Mutating a nanobody against a Parcubacteria UPF0102 protein

A tyrosine on a helix, with a valine and a leucine nearby, is the landmark of this site on UPF0102 protein UX98_C0014G0012, from the Parcubacteria group. The binder is a 116-residue nanobody. All structures and outcomes here are model predictions, and none has been checked by experiment.

Target sequence: MWWGKDPILPDWNSRKAVGQWGEEVAALYLKNKGYIIVARHWTHRIGELDIVTRGKDGRIIFVEVKTRTSNRFGSPEDAIGPWKQERLRRTANVYMLKNRLQDVPYQIDSVAVIYDYALKQTTIRHLENVINADR

Starting nanobody: EVKLVESGGGLVQPGGSLRLSCAASGSITSFDSMGWYRQTPGKQRDLVADISSGGSTKYGDSVKGRFTISRDNTKNTVYLQMNSLKPEDTAVYYCYGSILRFIYYWGQGTQVTVSS

Computed backbone of the complex, before any changes:
């Protein structure tokens, strides 16, 4: 039985450390779900992709990661604004083209990694297919 | 998506019993552990009971001997049998499931009120 440590908590005063911690937690969550991590921090001049995965059915799943802290039950809905939605969709299309995946379906998911100070626990909110990938 | 749905809460007299159930559905087919926390207004959530996929149990000190947790792994369901209920057991009871021992999923809560 593996009793490895939970991911080490970040310096909460460092936005970079918090962001890195959140992405690492999201990656562990996605692997546990059965997804294969294909790329992380993929960067192109038009935008960035946080995590690129391949799902169980072969679909490419782009995951936008948000990291937050909360000391209350529930959090406001983490909507991705219209500009960010458009940018993610365009960047995803570029990724698919550059990797010769034009015939592979894809979707864009959102993963919120939430550390609850009151419970000292990590919660994941995974919203699937939050941006329409059509045409 | 993962959803946890609690049931079985309600009003009961001191000394009475209730059985809570919590069914998990969605994309996660098993949890490393499932269990219950409870919360009274203005206070932090307290661990009530936890059960691992292998059947190991853990109880909060105030409920040992009175509450029994069990799970049906084939239904992704956890149960809490609450006997000899006391007014201080009055709280909202939250079901949870965890993976990797540090990622938690929570139900919406069910009210248990112990009052004469």
């Amino acid at each position: 039985m593996w009793w490895g440590k939970d991911p080490i908590l970040p310096d909460w005063n460092s936005r970079k450390a918090v962001g890195q911690w959140g992405e690492e937690v999201a990656a562990l969550y996605l692997k546990n779900k059965g997804y294969i991590i294909v790329a992380r921090h993929w960067t192109h001049r038009i935008g960035e992709l946080d995590i690129v995965t391949r799902g169980k059915d072969g679909r490419i799943i782009f995951v936008e990661v948000k990291t937050r802290t909360s000391n209350r039950f529930g959090s406001p809905e983490d909507a991705i604004g219209p500009w960010k939605q458009e940018r993610l969709r365009r960047t995803a299309n570029v990724y698919m083209l550059k990797n010769r995946l034009q015939d592979v379906p894809y979707q864009i998911d959102s993963v919120a990694v939430i550390y609850d100070y009151a419970l000292k626990q990590t919660t994941i909110r995974h919203l699937e297919n939050v941006i329409n990938a059509d045409r | 998506e993962v959803k946890l749905v609690e049931s079985g809460g309600g009003l009961v007299q001191p000394g009475g019993s209730l059985r809570l159930s919590c069914a998990a559905s969605g994309s996660i087919t098993s949890f490393d552990s499932m269990g219950w926390y409870r919360q009274t207004p203005g206070k932090q959530r307290d661990l009530v009971a936890d059960i691992s996929s292998g059947g190991s149990t853990k109880y909060g000190d105030s409920v040992k001997g009175r509450f029994t947790i069990s799970r049906d792994n084939t239904k992704n369901t956890v149960y809490l049998q609450m006997n000899s209920l006391k007014p201080e057991d009055t709280a909202v009871y939250y079901c949870y499931g965890s993976i990797l021992r540090f990622i938690y999923y929570w139900g919406q809560g069910t009210q248990v009120t112990v009052s004469s």

Numbering is sequential along each chain, not by an antibody scheme. At the start, the binder's CDR3 loop lies against target Val25, Leu28 and Tyr29 on the helix and Thr122 and Ile124 on a strand. Each trial mutates the reference, meaning the best design so far.

Problem: F102W enlarges CDR3 Phe102, which rests against target Asp6, Pro7 and Val25. Keep or toss?

Solution: Toss; predicted binding worsens. The nanobody can no longer be placed with confidence, perhaps because the double ring is too bulky for this spot.

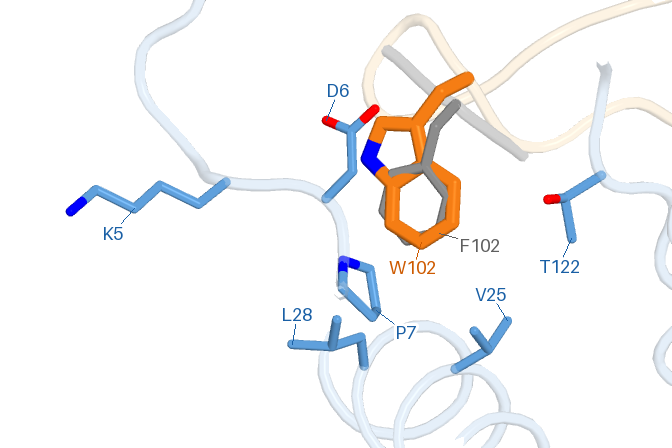
F102W near target Asp6, Pro7 and Val25, with the old side chain gray, the new one orange and target residues blue. Each close-up shows one of several predicted models, with close polar atoms joined by dashes; the discussion ignores those that don't recur across predictions.

Problem: S98K replaces CDR3 Ser98, which has no steady contact with the target. Is it predicted to improve, impair or maintain binding?

Solution: Predicted binding improves, and S98K joins the reference. Lys98 makes no lasting contact either, but binder Arg101 and Phe102 now reach target Trp2. The lysine may act indirectly, through the shape of the loop.

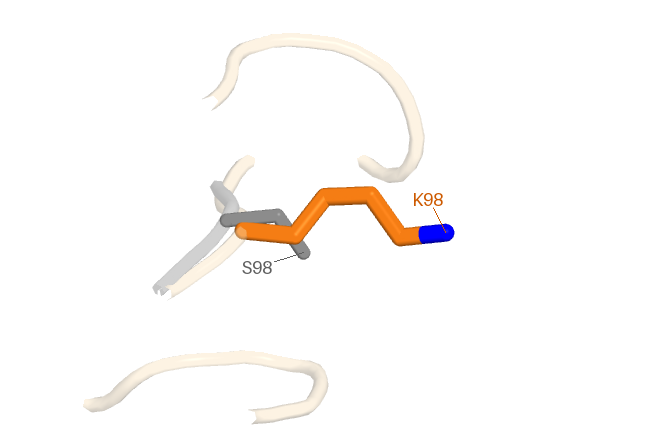
S98K, with no target residue close enough to draw.

Problem: Y104R alters CDR3 Tyr104, which lies against target Gln121 and hydrogen-bonds with Thr122, backbone to backbone. Is the variant predicted to bind more strongly or weakly than the reference?

Solution: More weakly in the model, so it is dropped. No reliable pose emerges. Arginine offers the same backbone groups, which suggests that the ring helps hold the pairing in place.

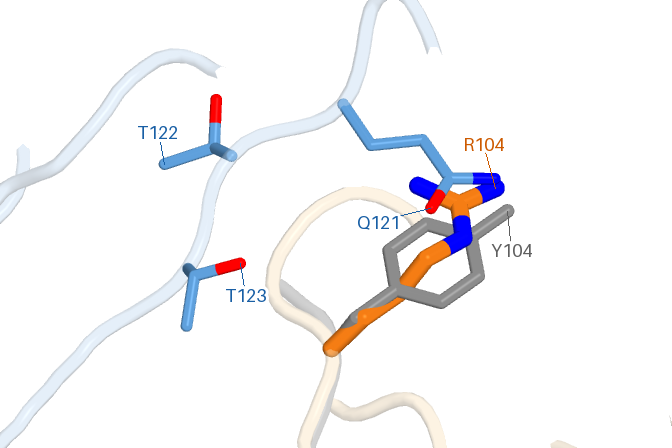
Y104R beside target Gln121, Thr122 and Thr123.

Problem: F102I removes the ring of binder Phe102, now touching target Trp2, Asp6, Pro7, Val25 and Leu28. Keep or toss?

Solution: Toss; predicted binding is far worse, and the pose is uncertain. Both isoleucine and tryptophan are hydrophobic, so the position probably depends on phenylalanine's particular size and flat shape.

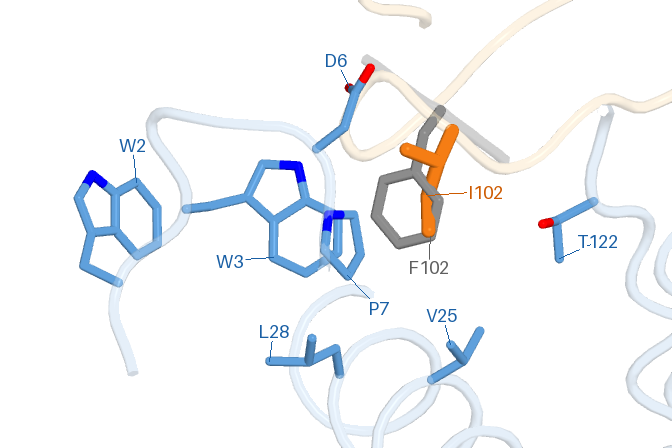
F102I among target Trp2, Asp6, Pro7, Val25 and Leu28.

Problem: R101G strips the side chain from CDR3 Arg101, which leans on target Trp2 and Gly4. Should we expect improved, impaired or maintained binding?

Solution: Predicted binding is maintained, and the reference stands. Glycine only grazes target Gly4, Lys5 and Asp6, so arginine's contacts seem to add little.

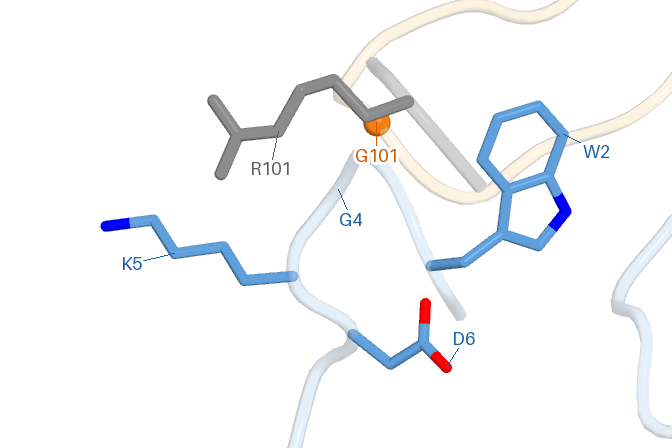
R101G near target Trp2, Gly4, Lys5 and Asp6.

Problem: I103L reshapes CDR3 Ile103, which contacts target Val25 and Ile124. Is the modelled binder stronger or weaker than the reference?

Solution: Stronger, by prediction, and I103L is carried forward. Leu103 meets target Val25 and Thr122. Binder Tyr104 gains hydrogen bonds to target Gln121 and, backbone to backbone, Ile124, while binder Trp106 bonds to target Thr123. Binder Arg101 and Phe102 lose target Trp2. In this design, leucine may let the loop settle closer along the strand.

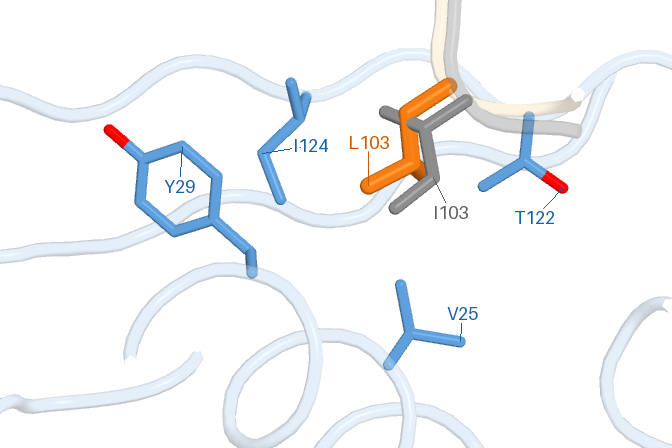
I103L among target Val25, Tyr29, Thr122 and Ile124.

Problem: L100P replaces CDR3 Leu100, which sits on Leu28 and Asn32 of the target helix. Keep or toss?

Solution: Toss; computed binding worsens greatly, with no trustworthy placement. Proline lacks leucine's reach and restricts the backbone, and either could spoil the fit.

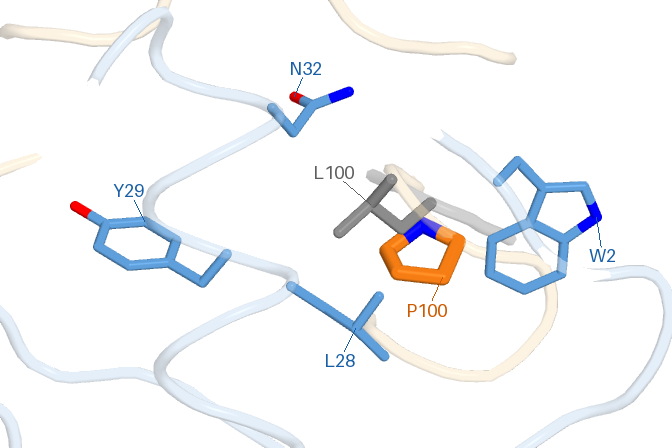
L100P near target Trp2, Leu28, Tyr29 and Asn32.

Problem: I28T puts a polar side chain at CDR1 Ile28, which has no consistent target partner. Is binding expected to improve, decline or hold?

Solution: It is predicted to hold, and the mutation is not adopted. Threonine also stays clear of the target, which probably explains the indifference.

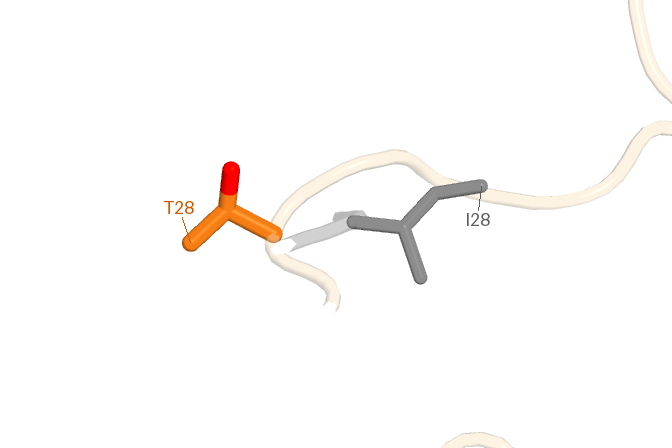
I28T, with no target residue near enough to show.

Problem: Y105D puts an acid in place of CDR3 Tyr105, which rests on target Ile124. Is predicted binding stronger or weaker?

Solution: Neither; it is predicted to be on par, and the reference stays. Asp105 only brushes Ile124, and binder Glu1 comes near the like-charged target Glu128. The ring appears dispensable.

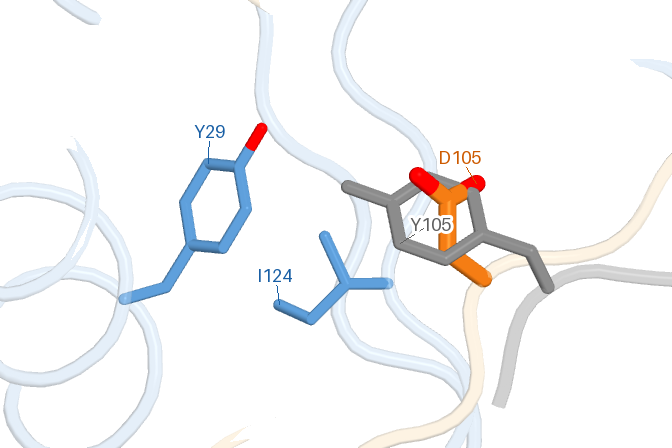
Y105D beside target Tyr29 and Ile124.

Problem: L100I swaps binder Leu100, on target Leu28 and Asn32, for its isomer. Keep or toss?

Solution: Toss; predicted binding falls sharply, and no dependable pose is found. Isoleucine branches closer to the backbone. Taken with proline, this suggests that the position needs leucine's shape as well as its greasiness.

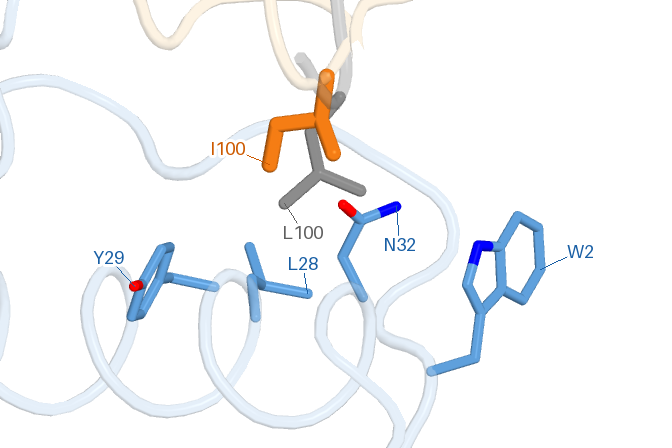
L100I near target Trp2, Leu28, Tyr29 and Asn32.

Problem: Y105I trades the ring of binder Tyr105, on target Ile124, for a branched hydrocarbon. Is it expected to improve, impair or maintain binding?

Solution: Computed binding improves, and Y105I enters the reference. Ile105 scarcely reaches Ile124, much like the aspartate, so contacts do not explain the gain. Isoleucine's preference for an extended backbone is one possibility.

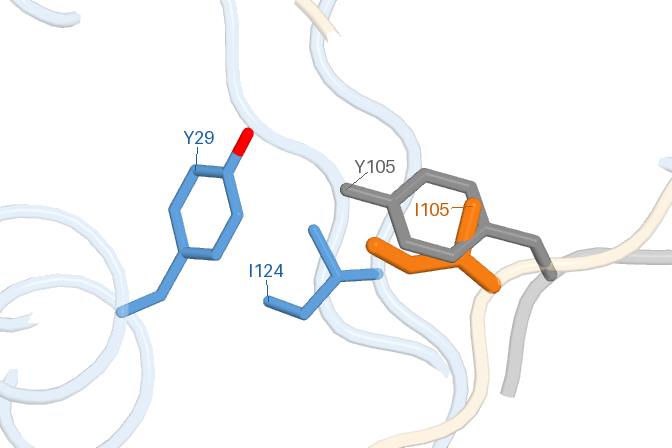
Y105I beside target Tyr29 and Ile124.

Problem: I28T returns on the new reference, where binder Ile28 still lacks a steady contact. Is the modelled binder stronger or weaker?

Solution: Neither; the prediction is about level, so isoleucine stays. Thr28 skims target Lys33 and Lys56, apparently too lightly to matter.

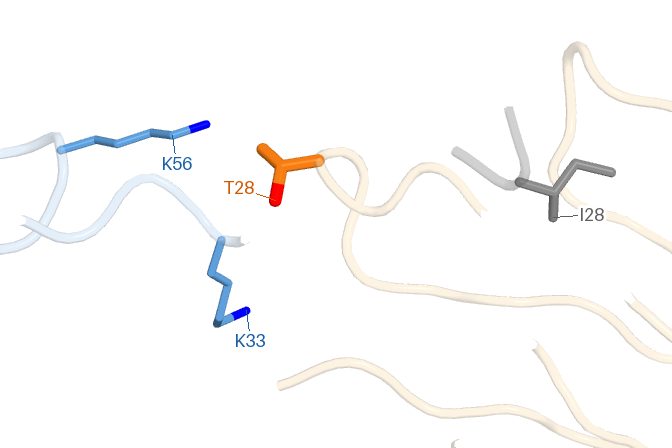
I28T near target Lys33 and Lys56, with the old binder laid onto the new pose.

Problem: S27N changes CDR1 Ser27, which initially hydrogen-bonds to target Lys33 but has no stable partner in the reference. Keep or toss?

Solution: Either; predicted binding is essentially unaffected, and serine remains. Asparagine finds no partner, so the position seems peripheral.

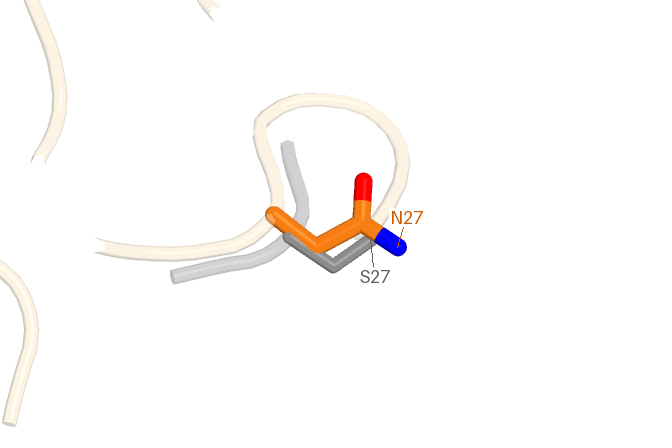
S27N, with no target residue within drawing range.

Problem: T29S removes a methyl group from CDR1 Thr29, which has no regular target contact. Is binding expected to improve, decline or hold?

Solution: Modelled binding holds, leaving the reference unchanged. Ser29 hydrogen-bonds to the backbone of target Asn32, but that may merely replace a bond to water.

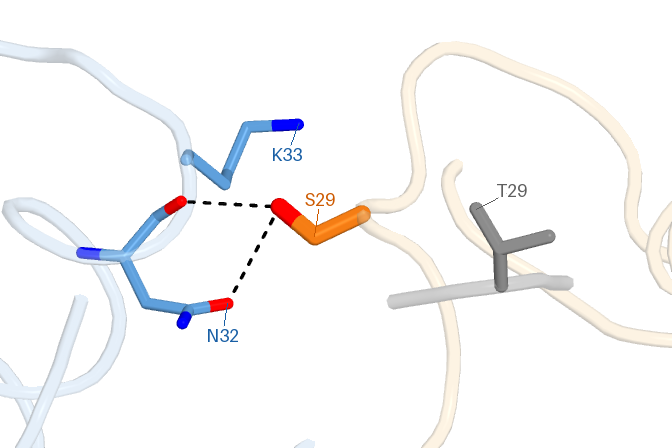
T29S near target Asn32 and Lys33, with the old binder laid onto the new pose.

Problem: L103M lengthens binder Leu103, now against target Val25, Thr122 and Ile124. Is predicted binding stronger or weaker?

Solution: Neither; it is computed to be similar, and leucine stays. Met103 touches target Val25, Leu28, Tyr29 and Ile124, while binder Ile99 gains target Asn32 and binder Phe102 gains target Leu28. Extra helix contact may simply offset the loss of Thr122.

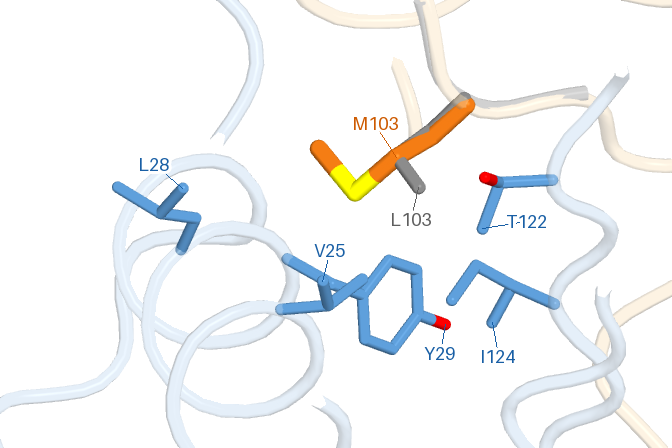
L103M among target Val25, Leu28, Tyr29, Thr122 and Ile124.

Problem: L103I returns binder Leu103, on target Val25, Thr122 and Ile124, to the original residue. Keep or toss?

Solution: Either; predicted binding is about the same, and the reference retains leucine. Ile103 keeps Val25 and Ile124, and binder Leu100 loses a contact with target Trp2. The contacts do not explain why the reversal fails to undo the earlier gain. Leucine's advantage may depend on its surroundings, which now include Y105I.

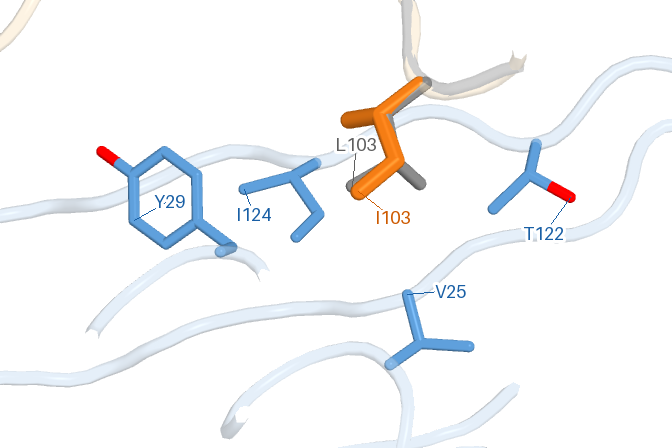
L103I among target Val25, Tyr29, Thr122 and Ile124.

The best design overall is S98K+I103L+Y105I. It is predicted to bind far better than the start, with a confidently modelled interface.

Final nanobody: EVKLVESGGGLVQPGGSLRLSCAASGSITSFDSMGWYRQTPGKQRDLVADISSGGSTKYGDSVKGRFTISRDNTKNTVYLQMNSLKPEDTAVYYCYGKILRFLYIWGQGTQVTVSS

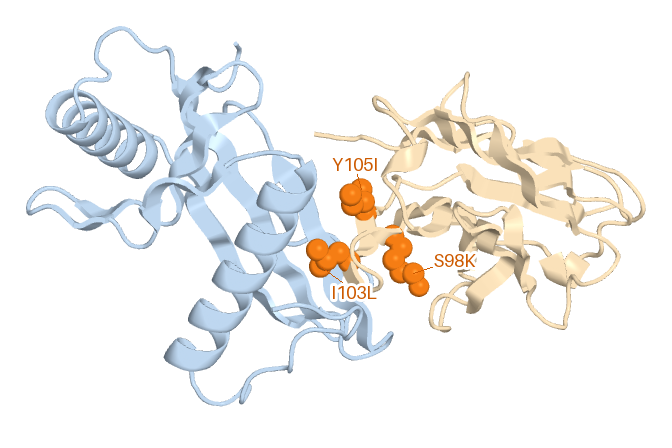
The whole final complex, with the target pale blue, the binder pale orange and the side chains of S98K+I103L+Y105I as orange spheres.

What does this target want from a binder? The predictions favor a hydrophobic CDR3 spanning helix and strand: Ile99 on target Tyr29, Leu100 on target Trp2, Leu28 and Asn32, and Phe102 on target Asp6, Pro7, Val25 and Thr122. Leucine suits binder position 103, although methionine and isoleucine match it in the final background. Binder Tyr104 pairs its backbone with target Thr122 and Ile124. From the framework, Tyr37 and Trp106 hydrogen-bond to target Gln121 and Thr123, respectively.

The predictions also favor lysine at binder position 98 and isoleucine at 105, despite little direct contact, and are indifferent to the mutations tried at 101 and in CDR1. They argue against proline or isoleucine at 100, tryptophan or isoleucine at 102, and arginine at 104.